A phenylalanine sits near the end of a helix on our target, a bacterial thioesterase domain-containing protein, with a short strand and some loops around it. Against this site we place a minibinder of 71 residues and change it one mutation at a time. Every structure and every verdict on binding here is computed, and none is measured.

Here is the target: MNLIEQLGIQKLVLTPTGFTAQMPLGNFHAQPQGFLNGGATLAFAEVAAGMASNFLLDDKHFAVGQAVNGNHLNPTKAAGILFAQGLLLHKGGRTHVWELKFTDAREVLVAQATVTNAIVAKRYE

And here is the starting binder: HSKNKKTFRVMIDQTKEGKILGAQKLDSKGKISELTAEEVEALFKKYPGARLEMETDTGDNIFKIWFFEDN

Here is the predicted structure of the unmutated complex.
Amino acid sequence: MNLIEQLGIQKLVLTPTGFTAQMPLGNFHAQPQGFLNGGATLAFAEVAAGMASNFLLDDKHFAVGQAVNGNHLNPTKAAGILFAQGLLLHKGGRTHVWELKFTDAREVLVAQATVTNAIVAKRYE
Amino acid sequence: HSKNKKTFRVMIDQTKEGKILGAQKLDSKGKISELTAEEVEALFKKYPGARLEMETDTGDNIFKIWFFEDN
């Protein structure tokens, strides 16, 4: 079972401005005190933005994660569901830039992230 | 032929047993629309040469991206 399978990302849906997705939280996502591990949130950001970018690309290109940067704003328990809202800030020929906001079920802002994806040709360099 | 073909892609969220939970079509102009399971099944009948571009197992479900060409 690989990292993406262990994360358990669900309900990735494209919107006119970006996407939404969710990730149920459990012990896998916990840091030692039982709060959501910030690293799990950043992994969710990178994987979800990568899937969204790949859906938007033609069949001659694919997206590769180039950078992930984030701010962990409010601690939350590793329980319930973490919701992601992605905004496509830049859709270039070589780069997609996503802004993500992560909220809990009470709509508290848990984290913010920026994901930069490099756009790579499949057949040639 | 292929230069005049319209192309589109479909993202399918499904159970591991193959039940479609949700689907979205991205047309050649970048428009996104929702598809029902029946509409997805009809697309595969109409376009038997549809190509699987990506498959991601997310633990509970499988996300697939399919490429379709209009004859």
């Amino acid at each position: 079972m690989n990292l993406i399978e262990q994360l358990g990302i669900q309900k990735l849906v494209l919107t006119p401005t970006g996407f939404t997705a969710q990730m149920p939280l459990g012990n896998f996502h916990a840091q030692p005190q039982g709060f959501l591990n910030g690293g799990a949130t950043l992994a969710f950001a990178e994987v979800a933005a990568g899937m969204a970018s790949n859906f938007l690309l033609d069949d001659k290109h694919f997206a590769v994660g180039q950078a992930v940067n984030g701010n962990h704003l409010n601690p939350t328990k590793a329980a319930g569901i973490l919701f992601a809202q992605g905004l496509l800030l830049h859709k270039g020929g070589r780069t997609h830039v996503w802004e993500l906001k992560f909220t809990d079920a009470r709509e508290v802002l848990v984290a913010q992230a920026t994901v930069t994806n490099a756009i790579v040709a499949k057949r040639y360099e | 032929h292929s230069k005049n073909k319209k192309t589109f892609r479909v993202m399918i969220d499904q159970t591991k047993e193959g039940k479609i939970l949700g689907a979205q079509k991205l047309d050649s102009k970048g428009k996104i629309s929702e598809l029902t399971a029946e509409e997805v099944e009809a697309l595969f009948k109409k376009y038997p040469g549809a190509r699987l571009e990506m498959e991601t197992d997310t633990g509970d479900n499988i996300f697939k991206i399919w490429f379709f060409e209009d004859n």

That phenylalanine is the target's Phe55, and the binder lays its sheet across it. The starting design is our first running best.

## Step 1: T58V

The binder's Thr58, in a loop, hydrogen-bonds to the backbone of target Ile9 and rests against target Met51. I'd call T58V a big loser for predicted binding. No convincing bound arrangement emerges. Valine has threonine's shape without its hydroxyl, so I suspect that hydrogen bond matters.

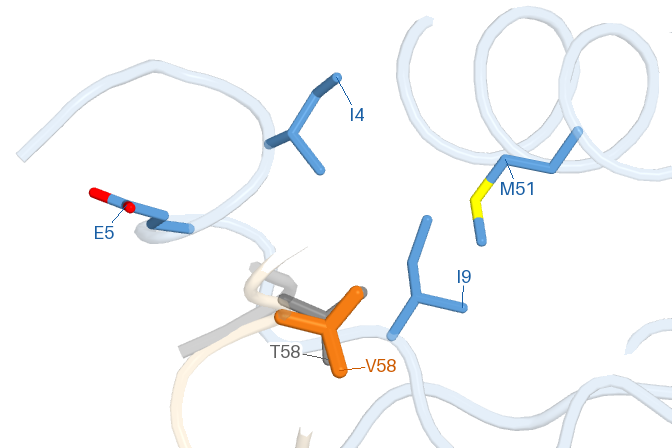
T58V, with the old side chain gray, the new one orange, and target Ile4, Glu5, Ile9 and Met51 blue. Only one of the repeated predictions is pictured each time, with dashes for its possible hydrogen bonds; the text follows the consensus of the predictions, so the two can differ.

## Step 2: Q24Y

On the binder's second strand, Gln24 lies against target Val13 and Leu14 and hydrogen-bonds to the Leu14 backbone. The Q24Y variant is predicted to bind far worse. Its position on the target becomes uncertain, perhaps because a rigid ring cannot fit where the slender amide reaches the backbone.

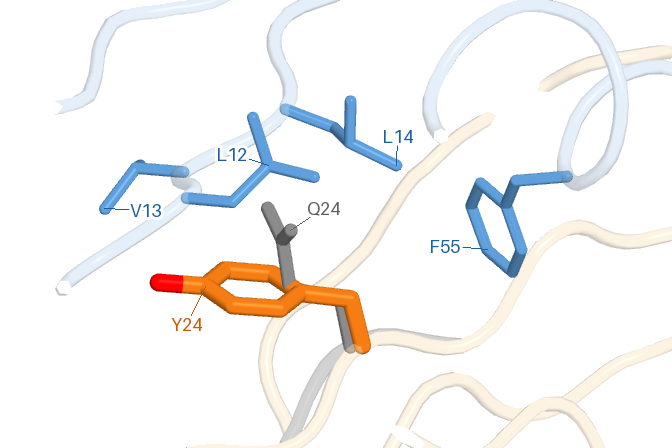
Q24Y beside target Leu12, Val13, Leu14 and Phe55.

## Step 3: N61R

The binder's loop residue Asn61 has no lasting contact with the target. The way I see it, N61R is a gain for predicted binding. Arginine leans on target Gln10, probably thanks to its longer reach. Elsewhere, binder Arg9 adds a hydrogen bond to the backbone of target Asp58, and binder Gln24 meets target Phe55. N61R joins the running best.

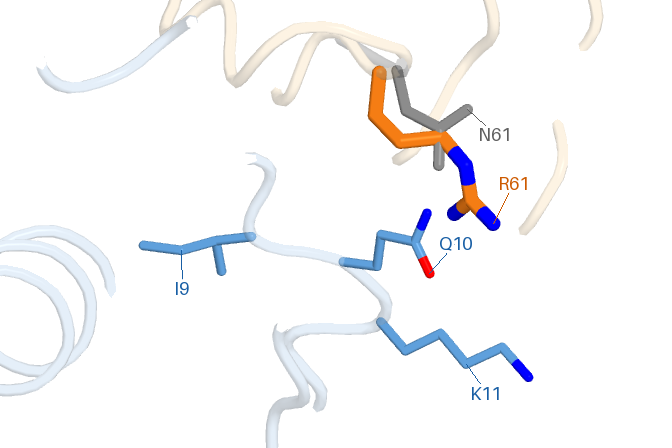
N61R beside target Ile9, Gln10 and Lys11.

## Step 4: D60L

Next door, the binder's Asp60 only grazes target Gln10. I'd call D60L a heavy loser for modelled binding. Leucine settles against target Ile9 and Met51, but the binder shifts, and both contacts that its Arg9 and Gln24 have just gained disappear. My reading is that a greasy side chain here draws the loop toward hydrophobic surface at the expense of the overall fit.

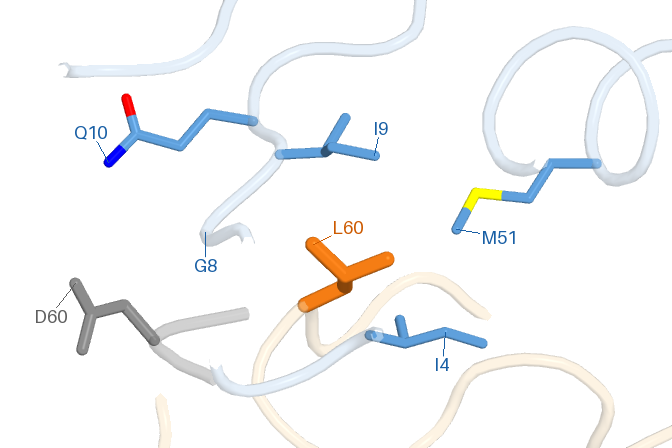
D60L near target Ile9, Gln10 and Met51, with the old binder laid onto the new pose.

## Step 5: E53D

Glu53, on the binder's fourth strand, touches target Asp59 although both are negative. The E53D variant is expected to bind much more weakly. Aspartate keeps no consistent contact, and the binder moves, bringing its Lys64 onto target Asn54 and Phe55. The charge is unchanged, so the lost length is the likely cause.

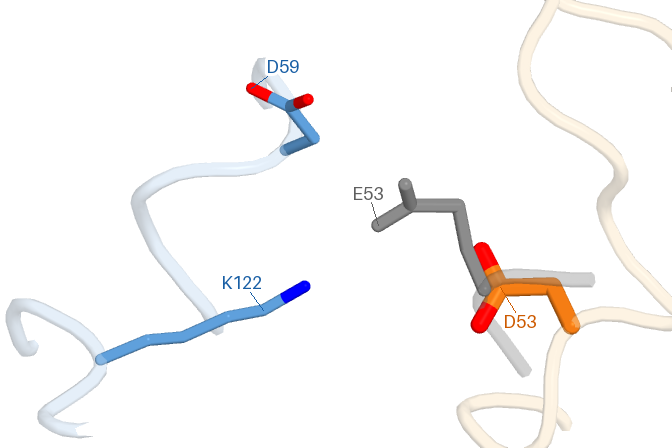
E53D with target Asp59 and Lys122.

## Step 6: L26H

The binder's Leu26, on the second strand, nestles against target Phe55 and Leu56. As I see it, L26H is a large loss for predicted binding. The binder can no longer be placed reliably, and I infer that polar histidine is a poor partner for these hydrophobic side chains.

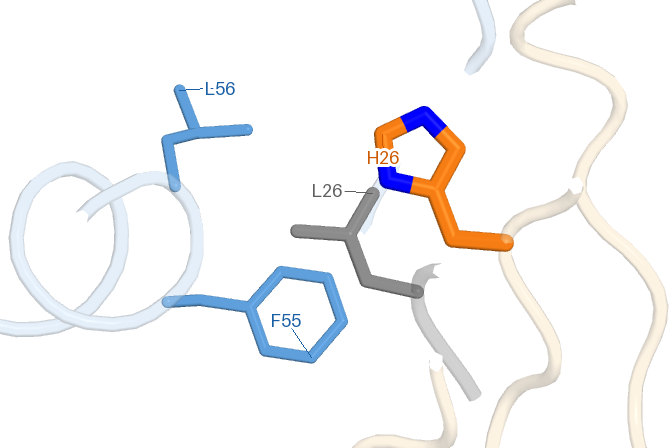
L26H facing target Phe55 and Leu56.

## Step 7: T56V

Back on the fourth strand, binder Thr56 presses on target Met51. I'd call T56V a big winner for predicted binding. Valine keeps that contact, while binder Asp57 and Gly59 gain backbone-to-backbone hydrogen bonds with target Glu5, and binder Phe63 reaches target Ile9. A methyl in place of a hydroxyl probably suits the methionine better and helps seat the adjoining loop. The running best now carries N61R and T56V.

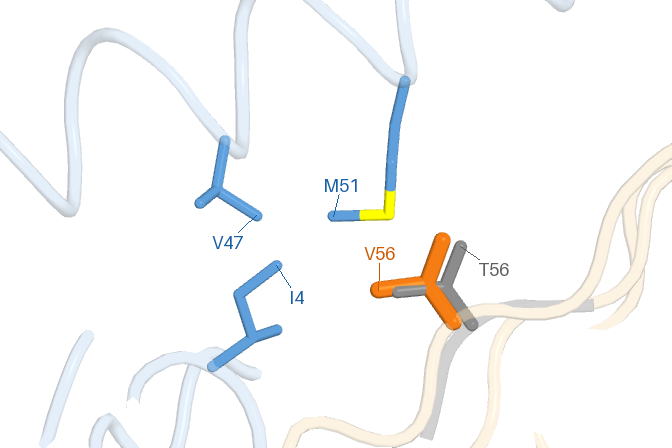
T56V with target Ile4, Val47 and Met51.

## Step 8: M11I

Met11, on the binder's first strand, contacts target Leu12 and Phe55. The M11I variant is predicted to bind worse. Isoleucine still touches Phe55 but trades Leu12 for target Leu14, and the binder's Arg9 and Leu26 stop packing against Phe55. Branching close to the backbone may disturb a fit that flexible methionine manages easily.

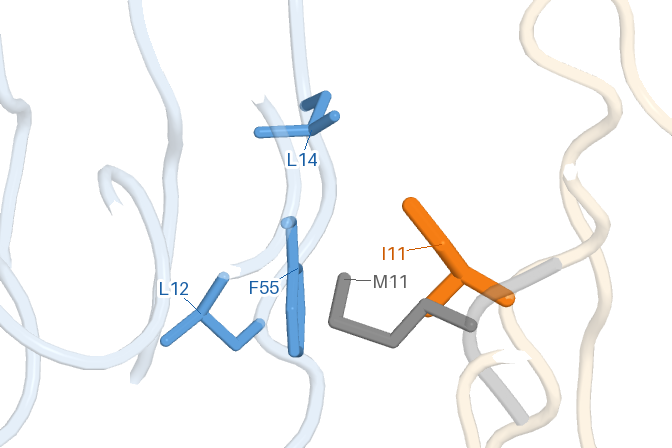
M11I among target Leu12, Leu14 and Phe55.

## Step 9: T58V

In the current running best, binder Thr58 pairs backbone to backbone with target Gly8, and both touches target Ile9 and hydrogen-bonds to its backbone. To my eye, T58V is again a major loss for computed binding. Valine merely brushes target Ile4, Glu5, Gly8 and Ile9, and binder Asp60 loses its hydrogen bond to target Gln10. The swap that helps at position 56 hurts here, presumably because this hydroxyl has a partner.

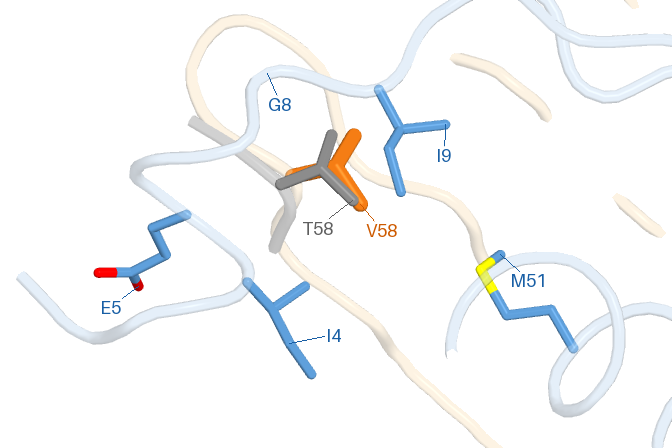
T58V near target Ile4, Glu5, Gly8 and Ile9.

## Step 10: F63Y

Phe63, on the binder's fifth strand, sits among target Ile9, Gln10, Leu12 and Met51. I'd call F63Y neutral for predicted binding. Tyrosine adds hydrogen bonds to the backbone of target Lys11 and Leu12 but lets go of Ile9. Those changes may cancel, and we keep phenylalanine.

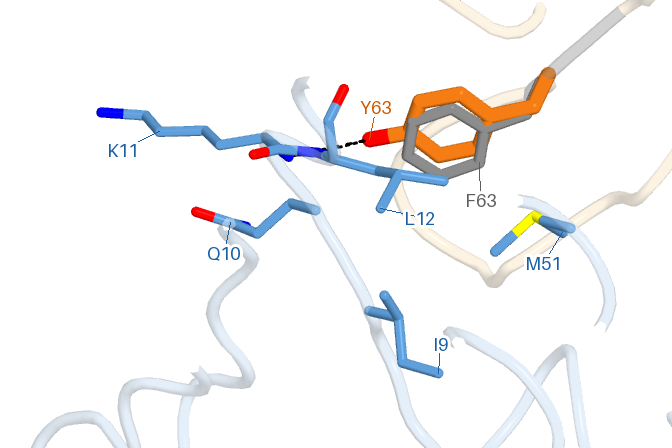
F63Y with target Ile9, Gln10, Lys11, Leu12 and Met51.

## Step 11: R9Q

The binder's first-strand Arg9 lies on target Phe55 and hydrogen-bonds to the backbone of target Leu57 and Asp58, close to the target's likewise positive Lys122. The R9Q variant is predicted to bind about as well. Glutamine still touches Phe55 and bonds to the backbone of Phe55 and Leu57, so a neutral donor seems able to stand in. The running best is unchanged.

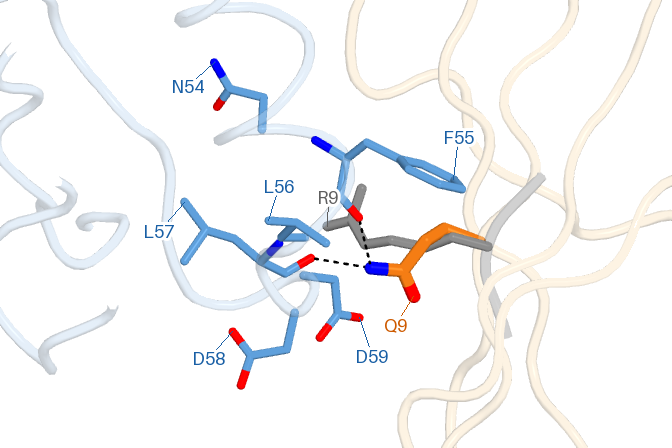
R9Q beside the target stretch from Asn54 to Asp59.

## Step 12: T58N

We return to binder Thr58 and its hydrogen bonds with the backbone of target Gly8 and Ile9. The way I see it, T58N is a severe loss for predicted binding. No trustworthy complex comes out. Asparagine can hydrogen-bond too, so the position probably needs threonine's particular geometry as well as its polarity.

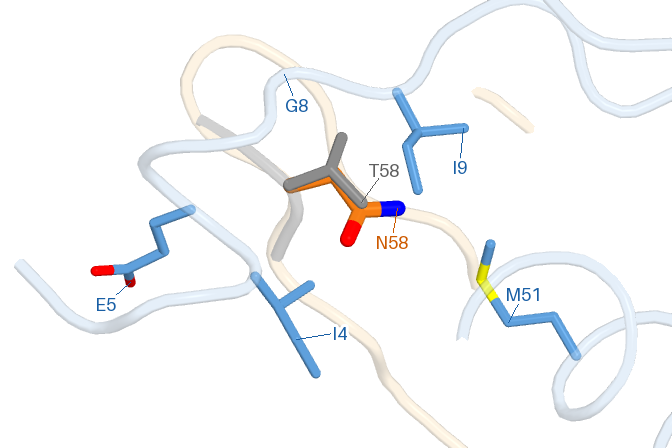
T58N near target Gly8, Ile9 and Met51.

## Step 13: L26D

Now aspartate replaces binder Leu26, the neighbor of target Phe55 and Leu56. The L26D variant is computed to bind far worse. As with histidine, the binder finds no well-defined place, and burying a charge against that hydrophobic patch is likely to be costly.

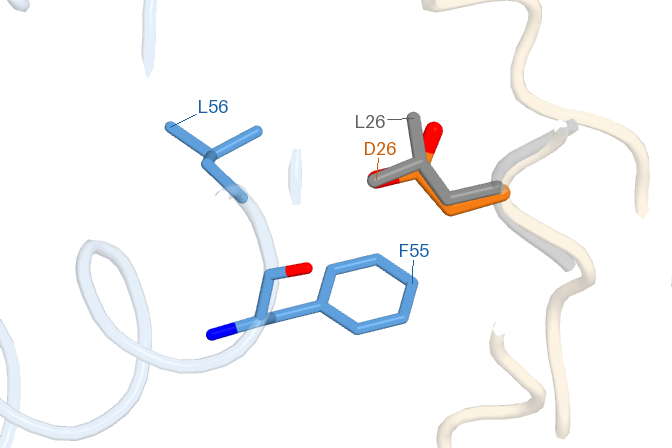
L26D by target Phe55 and Leu56, with the variant laid onto the earlier design's pose.

## Step 14: F63W

Tryptophan takes the place of binder Phe63, against target Ile9, Gln10, Leu12 and Met51. I'd call F63W a draw for modelled binding. The larger ring keeps only Met51, and backbone hydrogen bonds from binder Asp57 and Thr58 to target Glu5 and Gly8 drop out. The contacts don't explain why that costs so little. Phenylalanine stays.

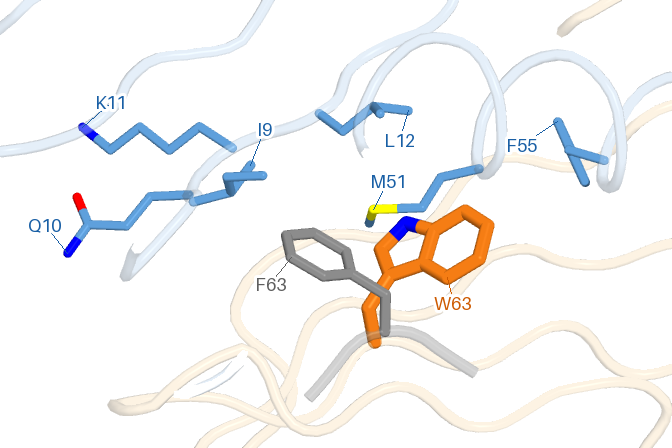
F63W among target Ile9, Gln10, Leu12, Met51 and Phe55.

## Step 15: M11Y

Here tyrosine replaces binder Met11, which touches target Leu12 and Phe55. The M11Y variant is predicted to bind much worse. The ring keeps those partners and hydrogen-bonds to the Leu12 backbone, but the binder is displaced, and its Arg9 and Leu26 no longer rest on Phe55. As with isoleucine, a less adaptable shape seems to upset the neighbors.

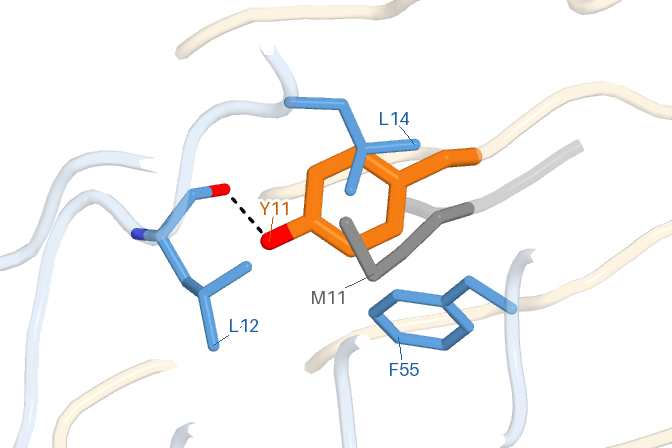
M11Y with target Leu12, Leu14 and Phe55.

## Step 16: R9K

Lysine now replaces binder Arg9, which reaches across target Phe55 to the backbone of Leu57 and Asp58. As I see it, R9K is a gain for predicted binding. Lysine stays on Phe55 and hydrogen-bonds to the backbone of target Asn54, Phe55 and Leu57. A helix leaves carbonyls exposed at this end, and a compact positive tip may cap them better than broad arginine or neutral glutamine. R9K enters the running best.

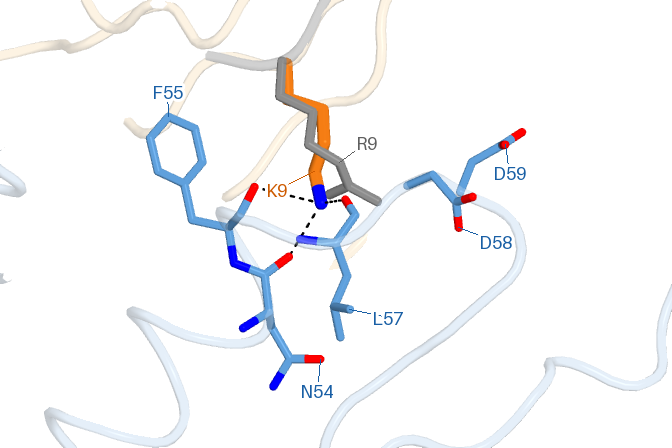
R9K beside target Asn54, Phe55, Leu57 and Asp58.

## Step 17: E53R

By now, binder Glu53 forms a salt bridge with target Lys122 while still touching target Asp59. I'd call E53R a loser for predicted binding. Arginine bridges to Asp59 instead but lies against positive Lys122, and binder Lys9 loses its hydrogen bond to target Asn54. Taken with the aspartate result, this suggests that both glutamate's length and its charge count.

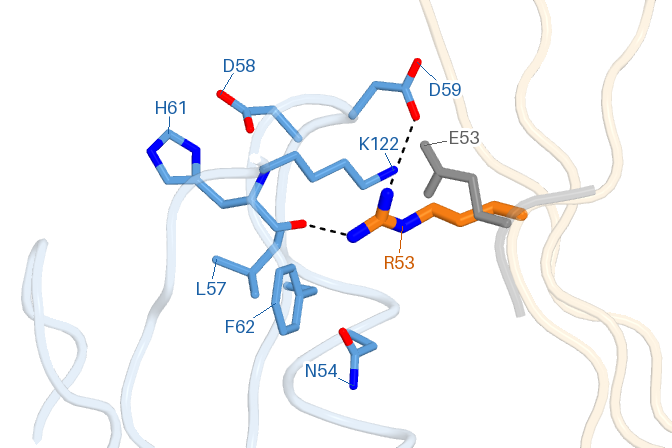
E53R with target Asn54, Asp59, Lys122 and their neighbors.

## Step 18: F67K

On the binder's fifth strand, Phe67 rests against target Asp59. The F67K variant is expected to bind less well. Lysine keeps the contact and even adds a salt bridge to Asp59, so the contacts alone don't account for the result. An exposed ion pair may simply be worth less than the ring's packing.

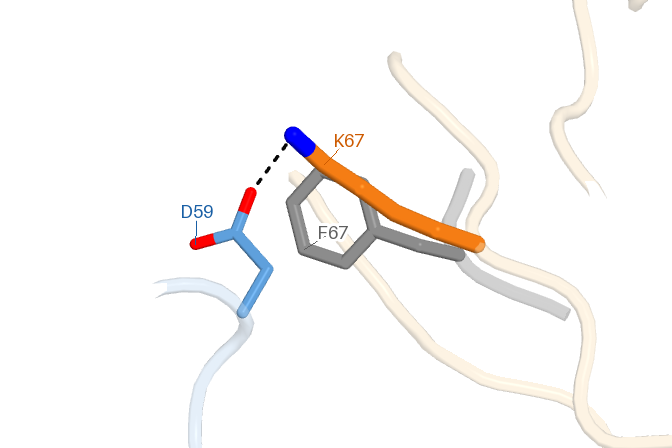
F67K next to target Asp59.

## Step 19: Q14S

Gln14, on the binder's first strand, makes no persistent contact with the target. To my mind, Q14S is a non-event for predicted binding. Serine makes none either, which probably explains the indifference, and we keep glutamine.

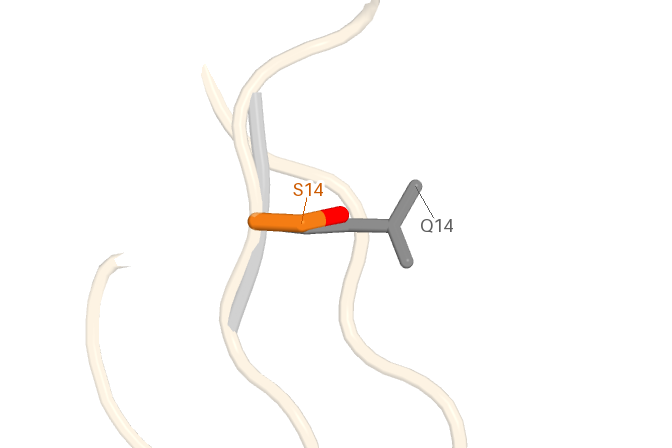
Q14S, with no target residue close enough to be drawn.

## What the predictions favor

The best design overall carries R9K, T56V and N61R, and it is predicted to bind far better than the start, in a confidently modelled complex.

Here is its sequence: HSKNKKTFKVMIDQTKEGKILGAQKLDSKGKISELTAEEVEALFKKYPGARLEMEVDTGDRIFKIWFFEDN

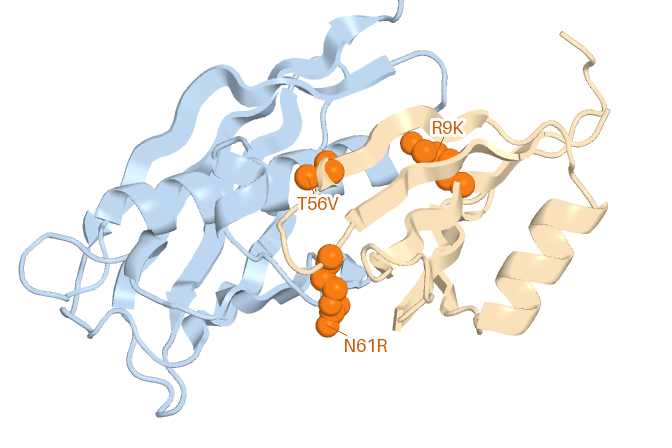
The whole final complex, with the target pale blue, the binder pale orange, and the side chains changed by R9K, T56V and N61R as orange spheres.

So what does this target want? At the center, the predictions favor hydrophobic side chains that fit closely: a flexible methionine at binder position 11 and a leucine at 26 against target Phe55, and a valine at 56 against target Met51. Binder position 63 accepts phenylalanine, tyrosine or tryptophan about equally.

Around that center, they favor hydrogen bonds to the target's backbone, from binder Lys9 at the helix end, binder Gln24 at the strand and binder Thr58 at the loop. At the rim, they prefer an arginine at binder position 61 to reach target Gln10, a glutamate at 53 for target Lys122, and phenylalanine over lysine at 67.

On the binder, they warn against polar residues at 26, branching or bulk at 11, tyrosine at 24, leucine at 60, a shorter or positive side chain at 53, and even close substitutes for threonine at 58. Throughout, they favor the fit of the whole interface over an extra hydrogen bond or salt bridge on its own.